# Substitutions in a minibinder against an ASCH domain protein

## The starting design

The starting design was a 71-residue minibinder, two helices joined by a loop rich in aspartate and tyrosine. It was modelled against an ASCH domain-containing protein from Pseudomonadota.

Target: MKALSILQPWAWLILRPDVTDPVARDALRAGGLIKPVENRRWATRFRGPLLIHAGKKWGREQREDLAFVRARFPEIELPEVFDLGGLVGSATVVDCVSDMDSPWFFGPFGFVLANQTALPRMIPYKGALGFFEVPDSMLQVA

Starting binder: QSIEEAIAIYIAFFRRRLLALIRFANGDYDDDDYDYDYDYDYSYEFLLYYYNNLAYKLYRWVLELLAKHRQ

Modelled complex:
């Protein structure tokens, strides 16, 4: 299955593993509290199932990103510790846009996501630049 | 968080994104964070369009913050 490495806190904001009830998740999505897009400097024609890999990097830039999320979205209760360096969930890439009416779109391109589903726990896995392949057998170990 | 602190955080966030894009346009790459692809080529018109859209978002975010604070 195709995977994409996404740094925290963005992978968490896409998946929102803190809320599992479908009705509650629909309310979060309607309120703009689930990140519906991954920002990239490159465009893609890929559409379909995507594994979300949480990147291992957690440094000053990631803490500054966290500070931004706290300031812009004070209603989101962010975890103190994020999953790093593994598979954390899945989504469907449904579009690639250069503009989007979402507070989570920063651009210049956005991969529009649907059907976000968090794994119960992270499966440790090495990330890569761009899209990479994860054997389907890795998903059965979780 | 004071309003001034929140505005400073917003400005820092946008500045970092713009500087990263400018470095890329000038051939200065950092690919450790999975966010950059040095194979992609931008026109100056696209960079100006992107800058204007980010500036407008920053302006809107500050207005929303000020409106919330007056509650």
């Amino acid at each position: 299955m195709k995977a994409l490495s996404i740094l925290q806190p963005w992978a968490w904001l896409i998946l929102r593993p803190d809320v599992t009830d479908p009705v509650a998740r629909d309310a979060l999505r309607a309120g703009g509290l689930i990140k519906p897009v991954e920002n990239r400097r490159w465009a893609t024609r890929f559409r379909g199932p995507l594994l979300i890999h949480a990147g291992k990097k957690w440094g000053r830039e990631q803490r500054e990103d966290l500070a931004f999320v706290r300031a812009r979205f004070p209603e989101i209760e962010l975890p103190e510790v994020f999953d790093l360096g593994g598979l954390v969930g899945s989504a469907t890439v449904v579009d690639c846009v250069s503009d989007m009416d979402s507070p989570w779109f920063f651009g210049p391109f956005g991969f529009v996501l649907a059907n976000q589903t968090a794994l119960p726990r992270m499966i440790p896995y090495k990330g890569a630049l761009g899209f990479f392949e994860v054997p389907d057998s890795m998903l059965q170990v979780a | 968080q004071s309003i001034e602190e929140a505005i400073a955080i917003y400005i820092a966030f946008f500045r970092r994104r713009l500087l990263a894009l400018i470095r890329f346009a000038n051939g200065d790459y950092d690919d450790d964070d999975y966010d950059y692809d040095y194979d992609y080529d931008y026109s100056y018109e696209f960079l100006l369009y992107y800058y204007n859209n980010l500036a407008y978002k920053l302006y809107r975010w500050v207005l929303e913050l000020l409106a919330k604070h007056r509650q």

The binder's first helix lay along a helical stretch of the target, from Glu61 to Arg72. Its loop ran past target Arg41, Trp42 and Leu129, and its second helix covered the target segment from Phe105 to Phe109 and reached back to Arg72.

All structures and binding changes here came from computational prediction, and none was measured. Each design was compared with the parent, the best sequence up to that point. Substitutions always refer to the binder.

## p.Ala6Glu + p.Tyr10His + p.Phe24Tyr

In the first helix, Ala6 grazed target Ala71. Tyr10 rested against target Phe68, Ala71 and Arg72 and hydrogen-bonded to the Ala71 backbone, while Phe24 leaned on target Arg41.

The combination was predicted to impair binding and was dropped. His10 kept the same neighbours without the hydrogen bond, Glu6 made no lasting contact, and Tyr24 stayed on Arg41. Extra polarity beside a largely nonpolar patch may have been unfavourable, but no single substitution could be blamed.

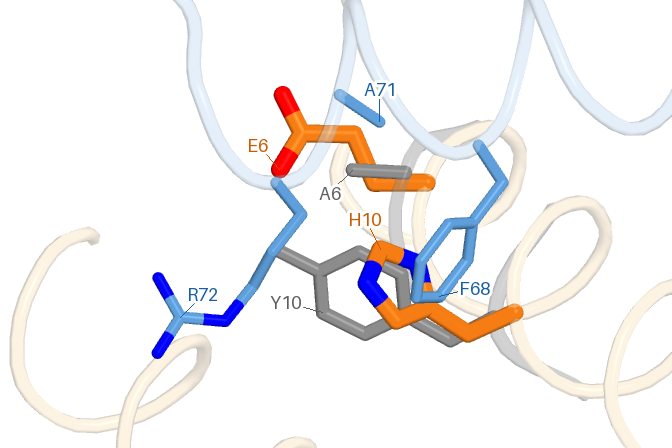
The sites of p.Tyr10His and p.Ala6Glu with target Phe68, Ala71 and Arg72; in close-ups, old side chains are gray, new ones orange and target residues blue. In every panel, a dashed line is a polar contact in that particular model; the text follows the consensus of the predictions, so the two can differ.

## p.Arg16Thr + p.Phe46Leu

Arg16, in the first helix, lay against target Glu61 and formed salt bridges with Glu64 and Asp65. Phe46, in the second, covered target Pro108 and Phe109.

This design was also predicted to impair binding, so the parent stayed. Thr16 still touched Glu61 and hydrogen-bonded to Glu64, but Leu46 only brushed Phe109. Binder Arg17 left target Phe106 and Gly107 for Asp65, and binder Arg23 paired with Glu61. These new salt bridges apparently could not make up for the lost charge pairing and aromatic packing.

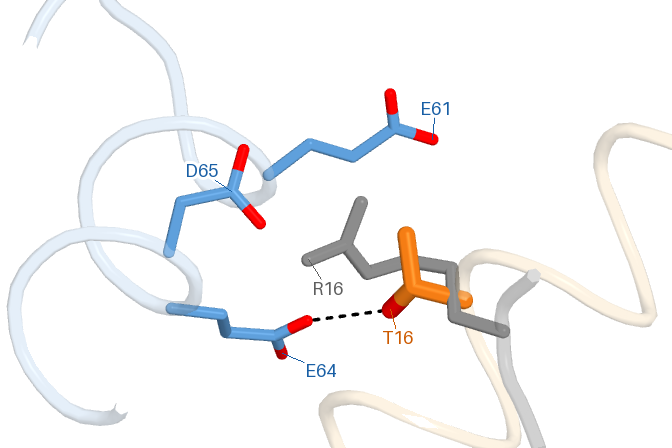
The p.Arg16Thr site with target Glu61, Glu64 and Asp65.

## p.Asp31Leu + p.Tyr36Met

Both positions were in the loop, where Asp31 lightly touched target Leu129 and Tyr36 lightly touched target Arg41.

Predicted binding was essentially unchanged, and the parent was retained. Leu31 had no regular partner, Met36 skimmed target Trp42 and Gly130, and binder Tyr34 and Tyr40 lost some packing. These loop contacts seemed to contribute little.

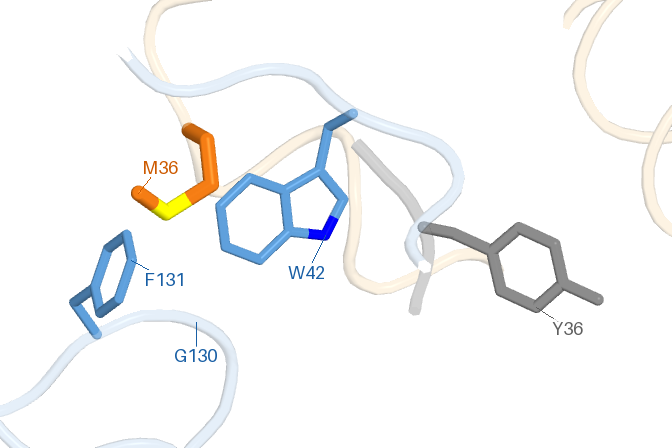
The p.Tyr36Met site, with the parent overlaid, beside target Trp42, Gly130 and Phe131.

## p.Phe13Tyr + p.Arg16Glu

Phe13, in the first helix, sat among target Trp10, Phe68 and Phe106. One turn along, Arg16 paired with target Glu64 and Asp65.

The pair was predicted to impair binding severely and was discarded. The model could not place the binder reliably, leaving no new contacts to interpret. The parent's structure suggested two causes: a hydroxyl pushed into an aromatic pocket, and a negative charge facing an acidic patch.

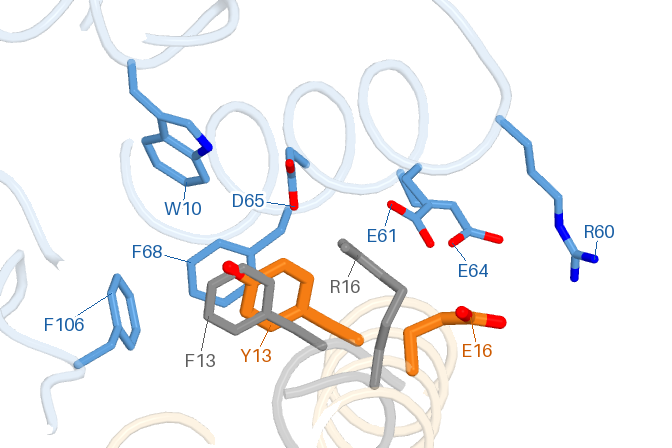
The p.Phe13Tyr and p.Arg16Glu sites with target Trp10, Glu61, Glu64, Asp65, Phe68 and Phe106.

## p.Ile9Arg + p.Tyr36Trp

Ile9, in the first helix, nestled against target Ala67, Phe68 and Ala71. Loop residue Tyr36 just reached target Arg41.

These substitutions were predicted to impair binding greatly and were not kept. No dependable arrangement of the complex emerged. Since position 36 had tolerated methionine, a charged arginine on the nonpolar patch was the likelier cause, although the bulk of tryptophan could not be excluded.

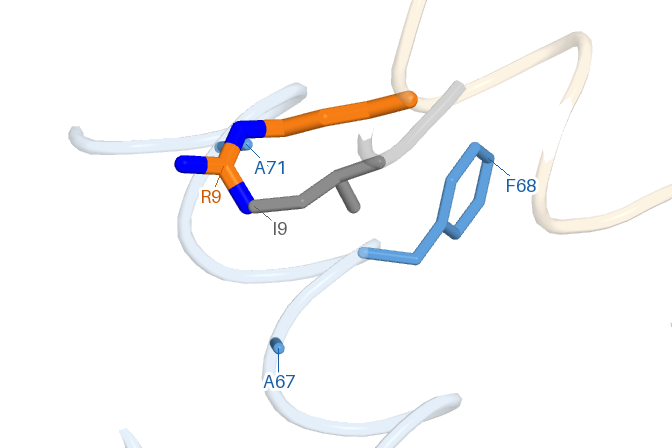
The p.Ile9Arg site with target Ala67, Phe68 and Ala71.

## p.Phe13Leu + p.Asp33Val

Phe13 occupied the pocket formed by target Trp10, Phe68 and Phe106, while Asp33 in the loop made slight contact with target Leu7.

Here too the design was predicted to impair binding sharply, and it was set aside with its position on the target uncertain. Leucine is hydrophobic but smaller than phenylalanine and lacks its flat ring. Together with the tyrosine result, this suggested a pocket sensitive to shape, though neither substitution was tested alone.

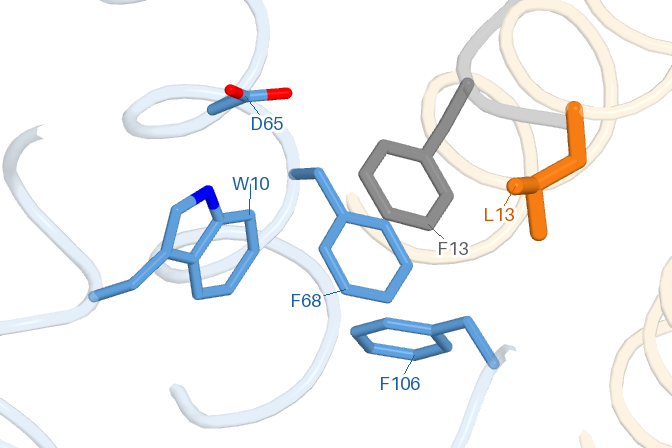
The p.Phe13Leu site, overlaid on the parent complex, with target Trp10, Asp65, Phe68 and Phe106.

## p.Asp32Val + p.Tyr50Pro

Loop residue Asp32 grazed target Lys57. Tyr50, in the second helix, lay over target Gly107 and Pro108 and hydrogen-bonded to the backbone of Phe106.

The change was predicted to impair binding, and the parent stood. Val32 made no persistent contact, and Pro50 reached only Pro108. Binder Leu54 gained contact with Phe106, but binder Arg17 lost its hydrogen bond to Gly107 and Tyr34 lost packing. Proline both removed the ring and probably strained the helix, since it lacks a backbone amide hydrogen.

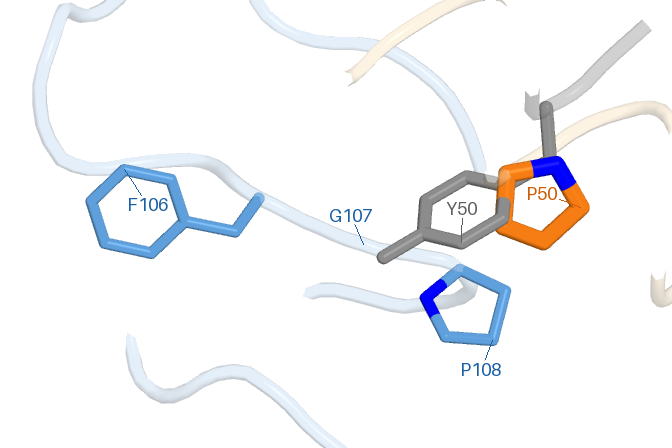
The p.Tyr50Pro site with target Phe106, Gly107 and Pro108.

## p.Tyr36Phe + p.Tyr50Phe

Each substitution removed a hydroxyl. Tyr36 had been marginally in contact with target Arg41, whereas Tyr50 covered target Gly107 and Pro108 and used its hydroxyl to bond to Phe106.

The design was predicted to leave binding about the same and was not adopted. Phe50 kept the packing without the hydrogen bond, while Phe36 touched target Leu129 and made a backbone hydrogen bond to target Trp42. The ring at position 50 thus seemed more useful than its hydroxyl, unless the loop's gains masked a loss.

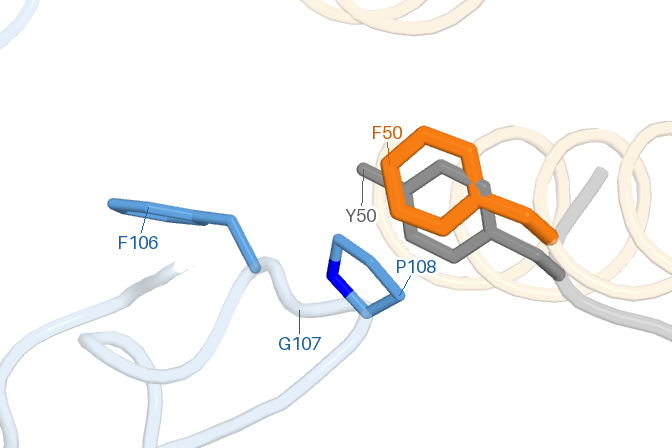
The p.Tyr50Phe site with target Phe106, Gly107 and Pro108.

## p.Ala20Ser + p.Asp35Tyr

Ala20, in the first helix, had no consistent partner on the target. Asp35, in the loop, made a backbone hydrogen bond to target Arg41.

This pair was predicted to improve binding and became the parent. Ser20 now hydrogen-bonded to Arg41 through both side chain and backbone. Tyr35 only skimmed target Leu129, and binder Tyr34 lost its links to target Leu7 and Arg40. Holding Arg41 from a helix instead of a flexible loop plausibly helped, though serine's contribution was not isolated.

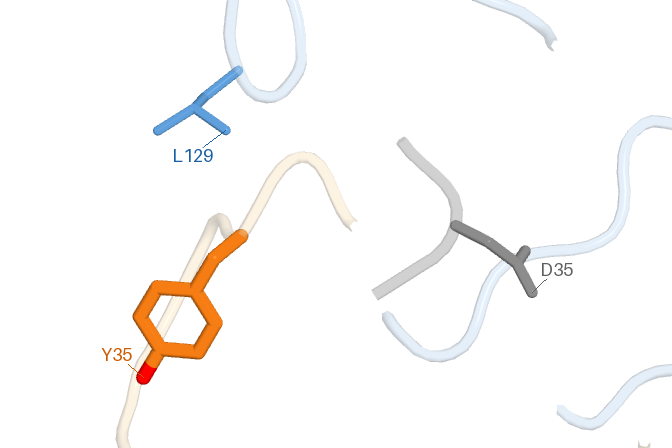
The p.Asp35Tyr site, with the parent overlaid, beside target Leu129.

## p.Arg16Phe + p.Phe24Trp + p.Tyr35Met

Arg16 still engaged target Glu61, Glu64 and Asp65. Phe24 rested on target Arg41, and the new Tyr35 lay at the edge of target Leu129.

Together, the three were predicted to impair binding heavily and were rejected. The complex could not be modelled with confidence. Phenylalanine offered the acidic patch neither charge nor hydrogen bonds, a likely cost, and the larger Trp24 may also have crowded Arg41.

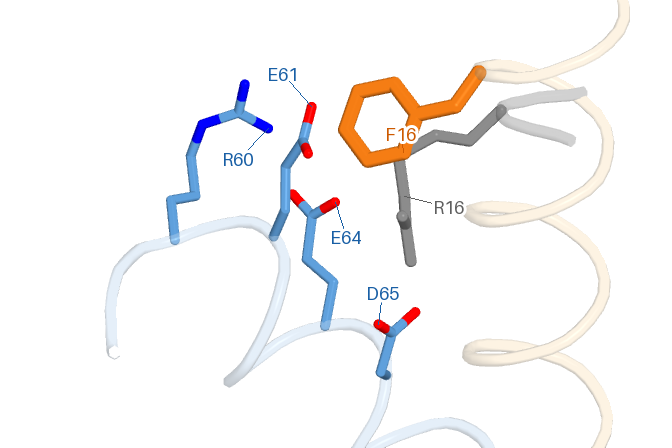
The p.Arg16Phe site, overlaid on the parent complex, with target Arg60, Glu61, Glu64 and Asp65.

## p.Ala6Phe + p.Phe13Tyr + p.Asp32Asn

Ala6 brushed target Ala71, and Phe13 filled the aromatic pocket. In this parent, Asp32 formed a salt bridge with target Lys57.

The design was predicted to impair binding drastically, gave no trustworthy binding geometry and was abandoned. Tyr13 had now appeared in two large losses with different companions, strengthening the suspicion that the pocket disfavoured a hydroxyl. Added bulk at position 6 and lost charge at 32 remained possible contributors.

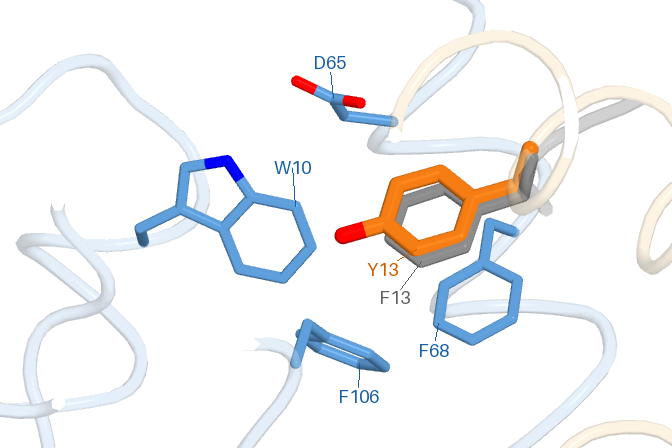
The p.Phe13Tyr site with target Trp10, Asp65, Phe68 and Phe106.

## p.Tyr10Thr + p.Trp61Phe

Tyr10 touched target Phe68, Ala71 and Arg72, with a hydrogen bond to Ala71. Trp61, in the second helix, lay against target Phe68, Arg72 and Phe106.

Little change in binding was predicted, so the parent remained. Thr10 hardly reached Phe68, but Phe61 kept the tryptophan's partners and added target Pro103, and binder Phe14 moved against Phe68 and Phe106. This repacking probably compensated for the smaller residues. It also meant that losing the Tyr10 hydrogen bond was not a sufficient explanation for the earlier His10 design.

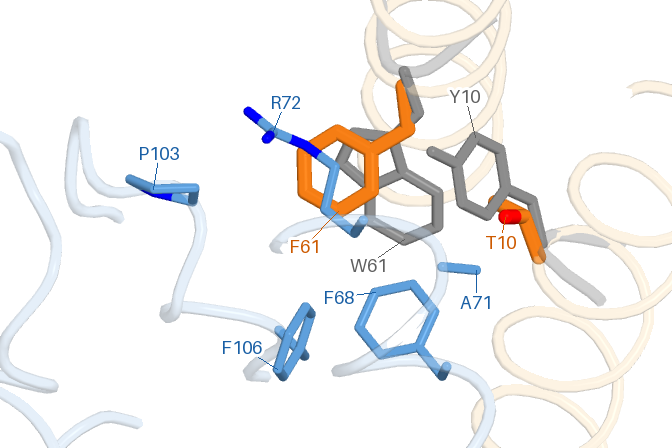
The p.Trp61Phe and p.Tyr10Thr sites with target Phe68, Ala71, Arg72, Pro103 and Phe106.

## p.Tyr36Pro + p.Tyr49Asn

In this parent, loop residue Tyr36 rested against target Trp42. Tyr49, in the second helix, made glancing contact with target Asp99.

The substitutions were predicted to improve binding, and both were carried forward. Neither new residue held onto the target, while binder Tyr34 lost packing with target Leu129 and Tyr50 lost its hydrogen bond to target Phe106. The contacts did not explain the gain, although proline might have usefully restricted the loop.

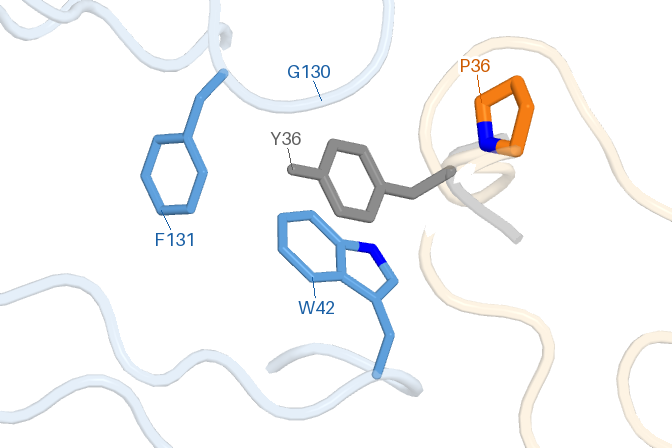
The p.Tyr36Pro site with target Trp42, Gly130 and Phe131.

## p.Leu21Phe + p.Tyr34Asp + p.Leu47Ile

Leu21, in the first helix, touched target Arg41 and Pro108. Tyr34 by now only grazed target Leu129 and Gly130, and Leu47 in the second helix had no regular target contact.

This set was predicted to improve binding and became the next parent. Phe21 kept the leucine's partners, while Asp34 and Ile47 stayed clear. In the loop, Tyr35 settled on target Leu129, Asp37 hydrogen-bonded to target Thr44, and Tyr38 met target Ala43. Both a broader ring against arginine and proline and a better seated loop may have contributed.

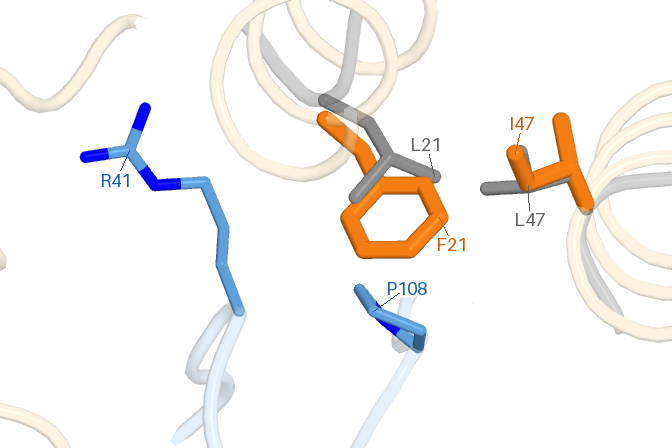
The p.Leu21Phe and p.Leu47Ile sites with target Arg41 and Pro108.

## p.Arg17Asp + p.Asp31Gly

Arg17, in the first helix, lay against target Phe106. Asp31, in the loop, just touched target Leu129.

The pair was predicted to impair binding strongly and was dropped, with no reliable placement of the binder. Position 31 had tolerated leucine, so suspicion fell on Asp17, which shortened the side chain and put negative charge near the acidic patch. Glycine could also have loosened the loop.

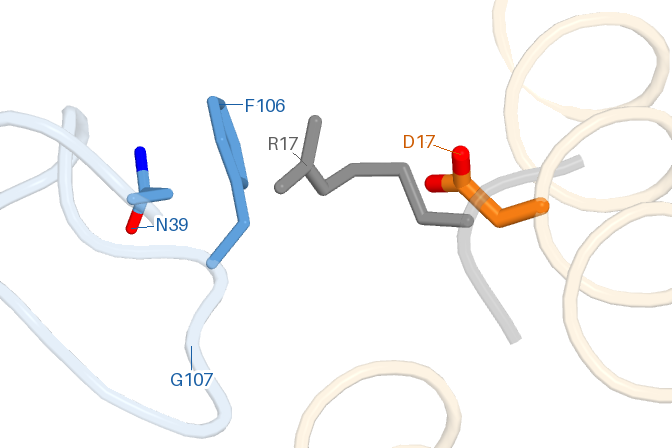
The p.Arg17Asp site with target Asn39, Phe106 and Gly107.

## p.Arg16Tyr + p.Lys68Asp

Arg16 held its salt bridges to target Glu64 and Asp65. Lys68, late in the second helix, now sat near the similarly charged target Arg72.

These changes were predicted to impair binding by a wide margin and were not retained. The binder's position was again unresolved. Asp68 might have relieved repulsion, but any benefit was probably outweighed by removing Arg16. Every design replacing that arginine had fared worse, least so with threonine, which was small and still hydrogen-bonded to Glu64.

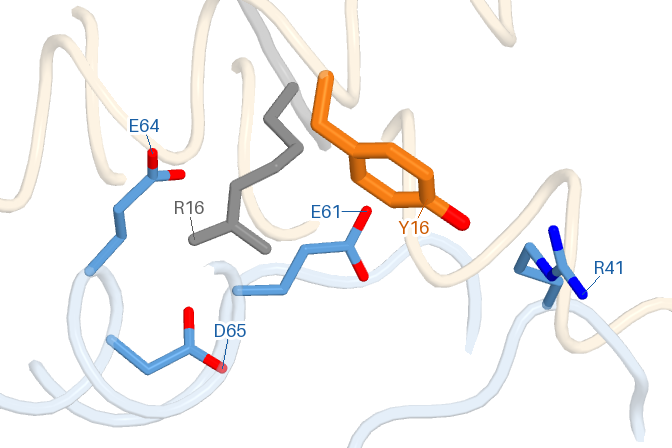
The p.Arg16Tyr site, overlaid on the parent complex, with target Arg41, Glu61, Glu64 and Asp65.

## p.Ala12Leu + p.Leu19Glu + p.Leu63Lys

Ala12 and Leu19 lay in the first helix and Leu63 in the second. None was in sustained contact with the target.

Nevertheless, the design was predicted to impair binding severely and was discarded. The new residues also stayed off the target, but the binder shifted, and its Lys68 moved away from target Arg72. Direct contacts did not account for the loss; altered helix packing or overall charge might have.

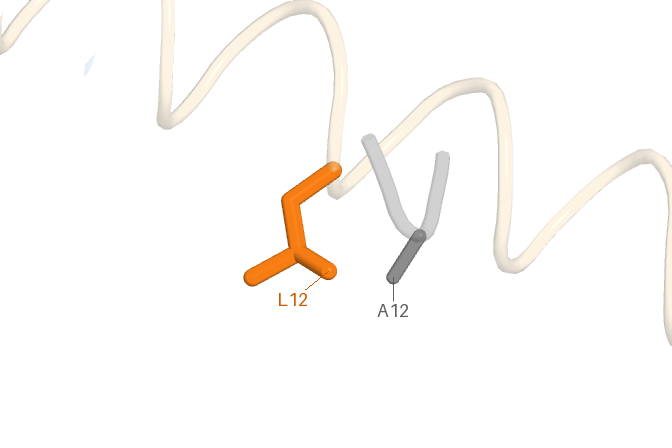
The p.Ala12Leu site, with no target residue near enough to be drawn.

## p.Phe14Ala + p.Phe46Asp

Phe14, in the first helix, did not regularly touch the target in this parent. Phe46 covered target Pro108 and Phe109.

The pair was predicted to impair binding, leaving the parent in place. Neither new residue engaged the target. Binder Asp34 gained contacts, including a salt bridge to target Arg40, but Ile9 slipped from target Ala67 and Tyr10 from target Ala71. As with Leu46, the missing ring was a likely cause, and Ala14 may have weakened support for the first helix.

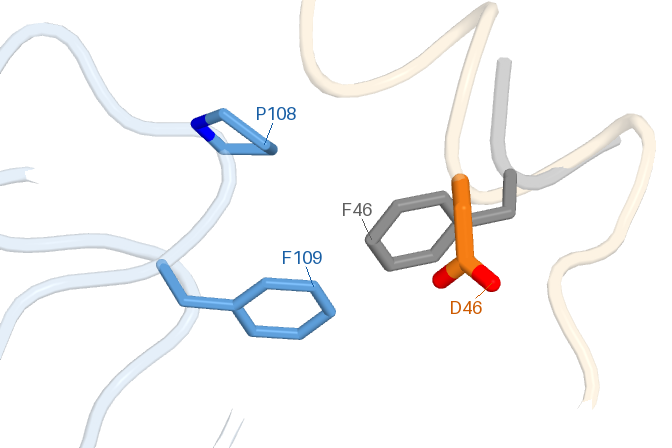
The p.Phe46Asp site with target Pro108 and Phe109.

## The final design

The best design overall carried p.Ala20Ser + p.Leu21Phe + p.Tyr34Asp + p.Asp35Tyr + p.Tyr36Pro + p.Leu47Ile + p.Tyr49Asn. It was predicted to improve binding greatly over the start, with a confidently modelled interface.

Final binder: QSIEEAIAIYIAFFRRRLLSFIRFANGDYDDDDDYPDYDYDYSYEFILNYYNNLAYKLYRWVLELLAKHRQ

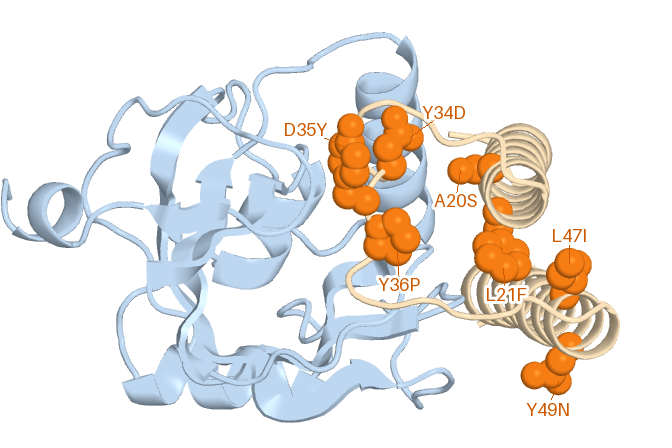
The final complex, with the target pale blue, the binder pale orange and side chains differing from the start as orange spheres.

## What the predictions favoured

Because substitutions came in groups, these preferences were inferences. The predictions favoured phenylalanine at binder position 13, among target Trp10, Phe68 and Phe106, and nonpolar Ile9 against target Ala67, Phe68 and Ala71. They favoured Arg16 opposite the target's acidic Glu64 and Asp65, with Arg17 beside Phe106. Rings at binder positions 46 and 50 suited the target's Gly107 to Phe109 surface, and either tryptophan or phenylalanine served at 61.

Around target Arg41, the favoured binder offered hydrogen bonds from Ser20, aromatic packing from Phe21 and Phe24, and a salt bridge from Asp30. The loop tolerated more change, and losing a peripheral contact there was often acceptable.

The predictions argued against tyrosine or leucine at binder position 13, charge at 9, acidic or aromatic residues at 16, aspartate at 17, losing the ring at 46, and proline at 50. They also favoured caution with helix residues away from the target, where substitutions could displace the binder without touching the interface.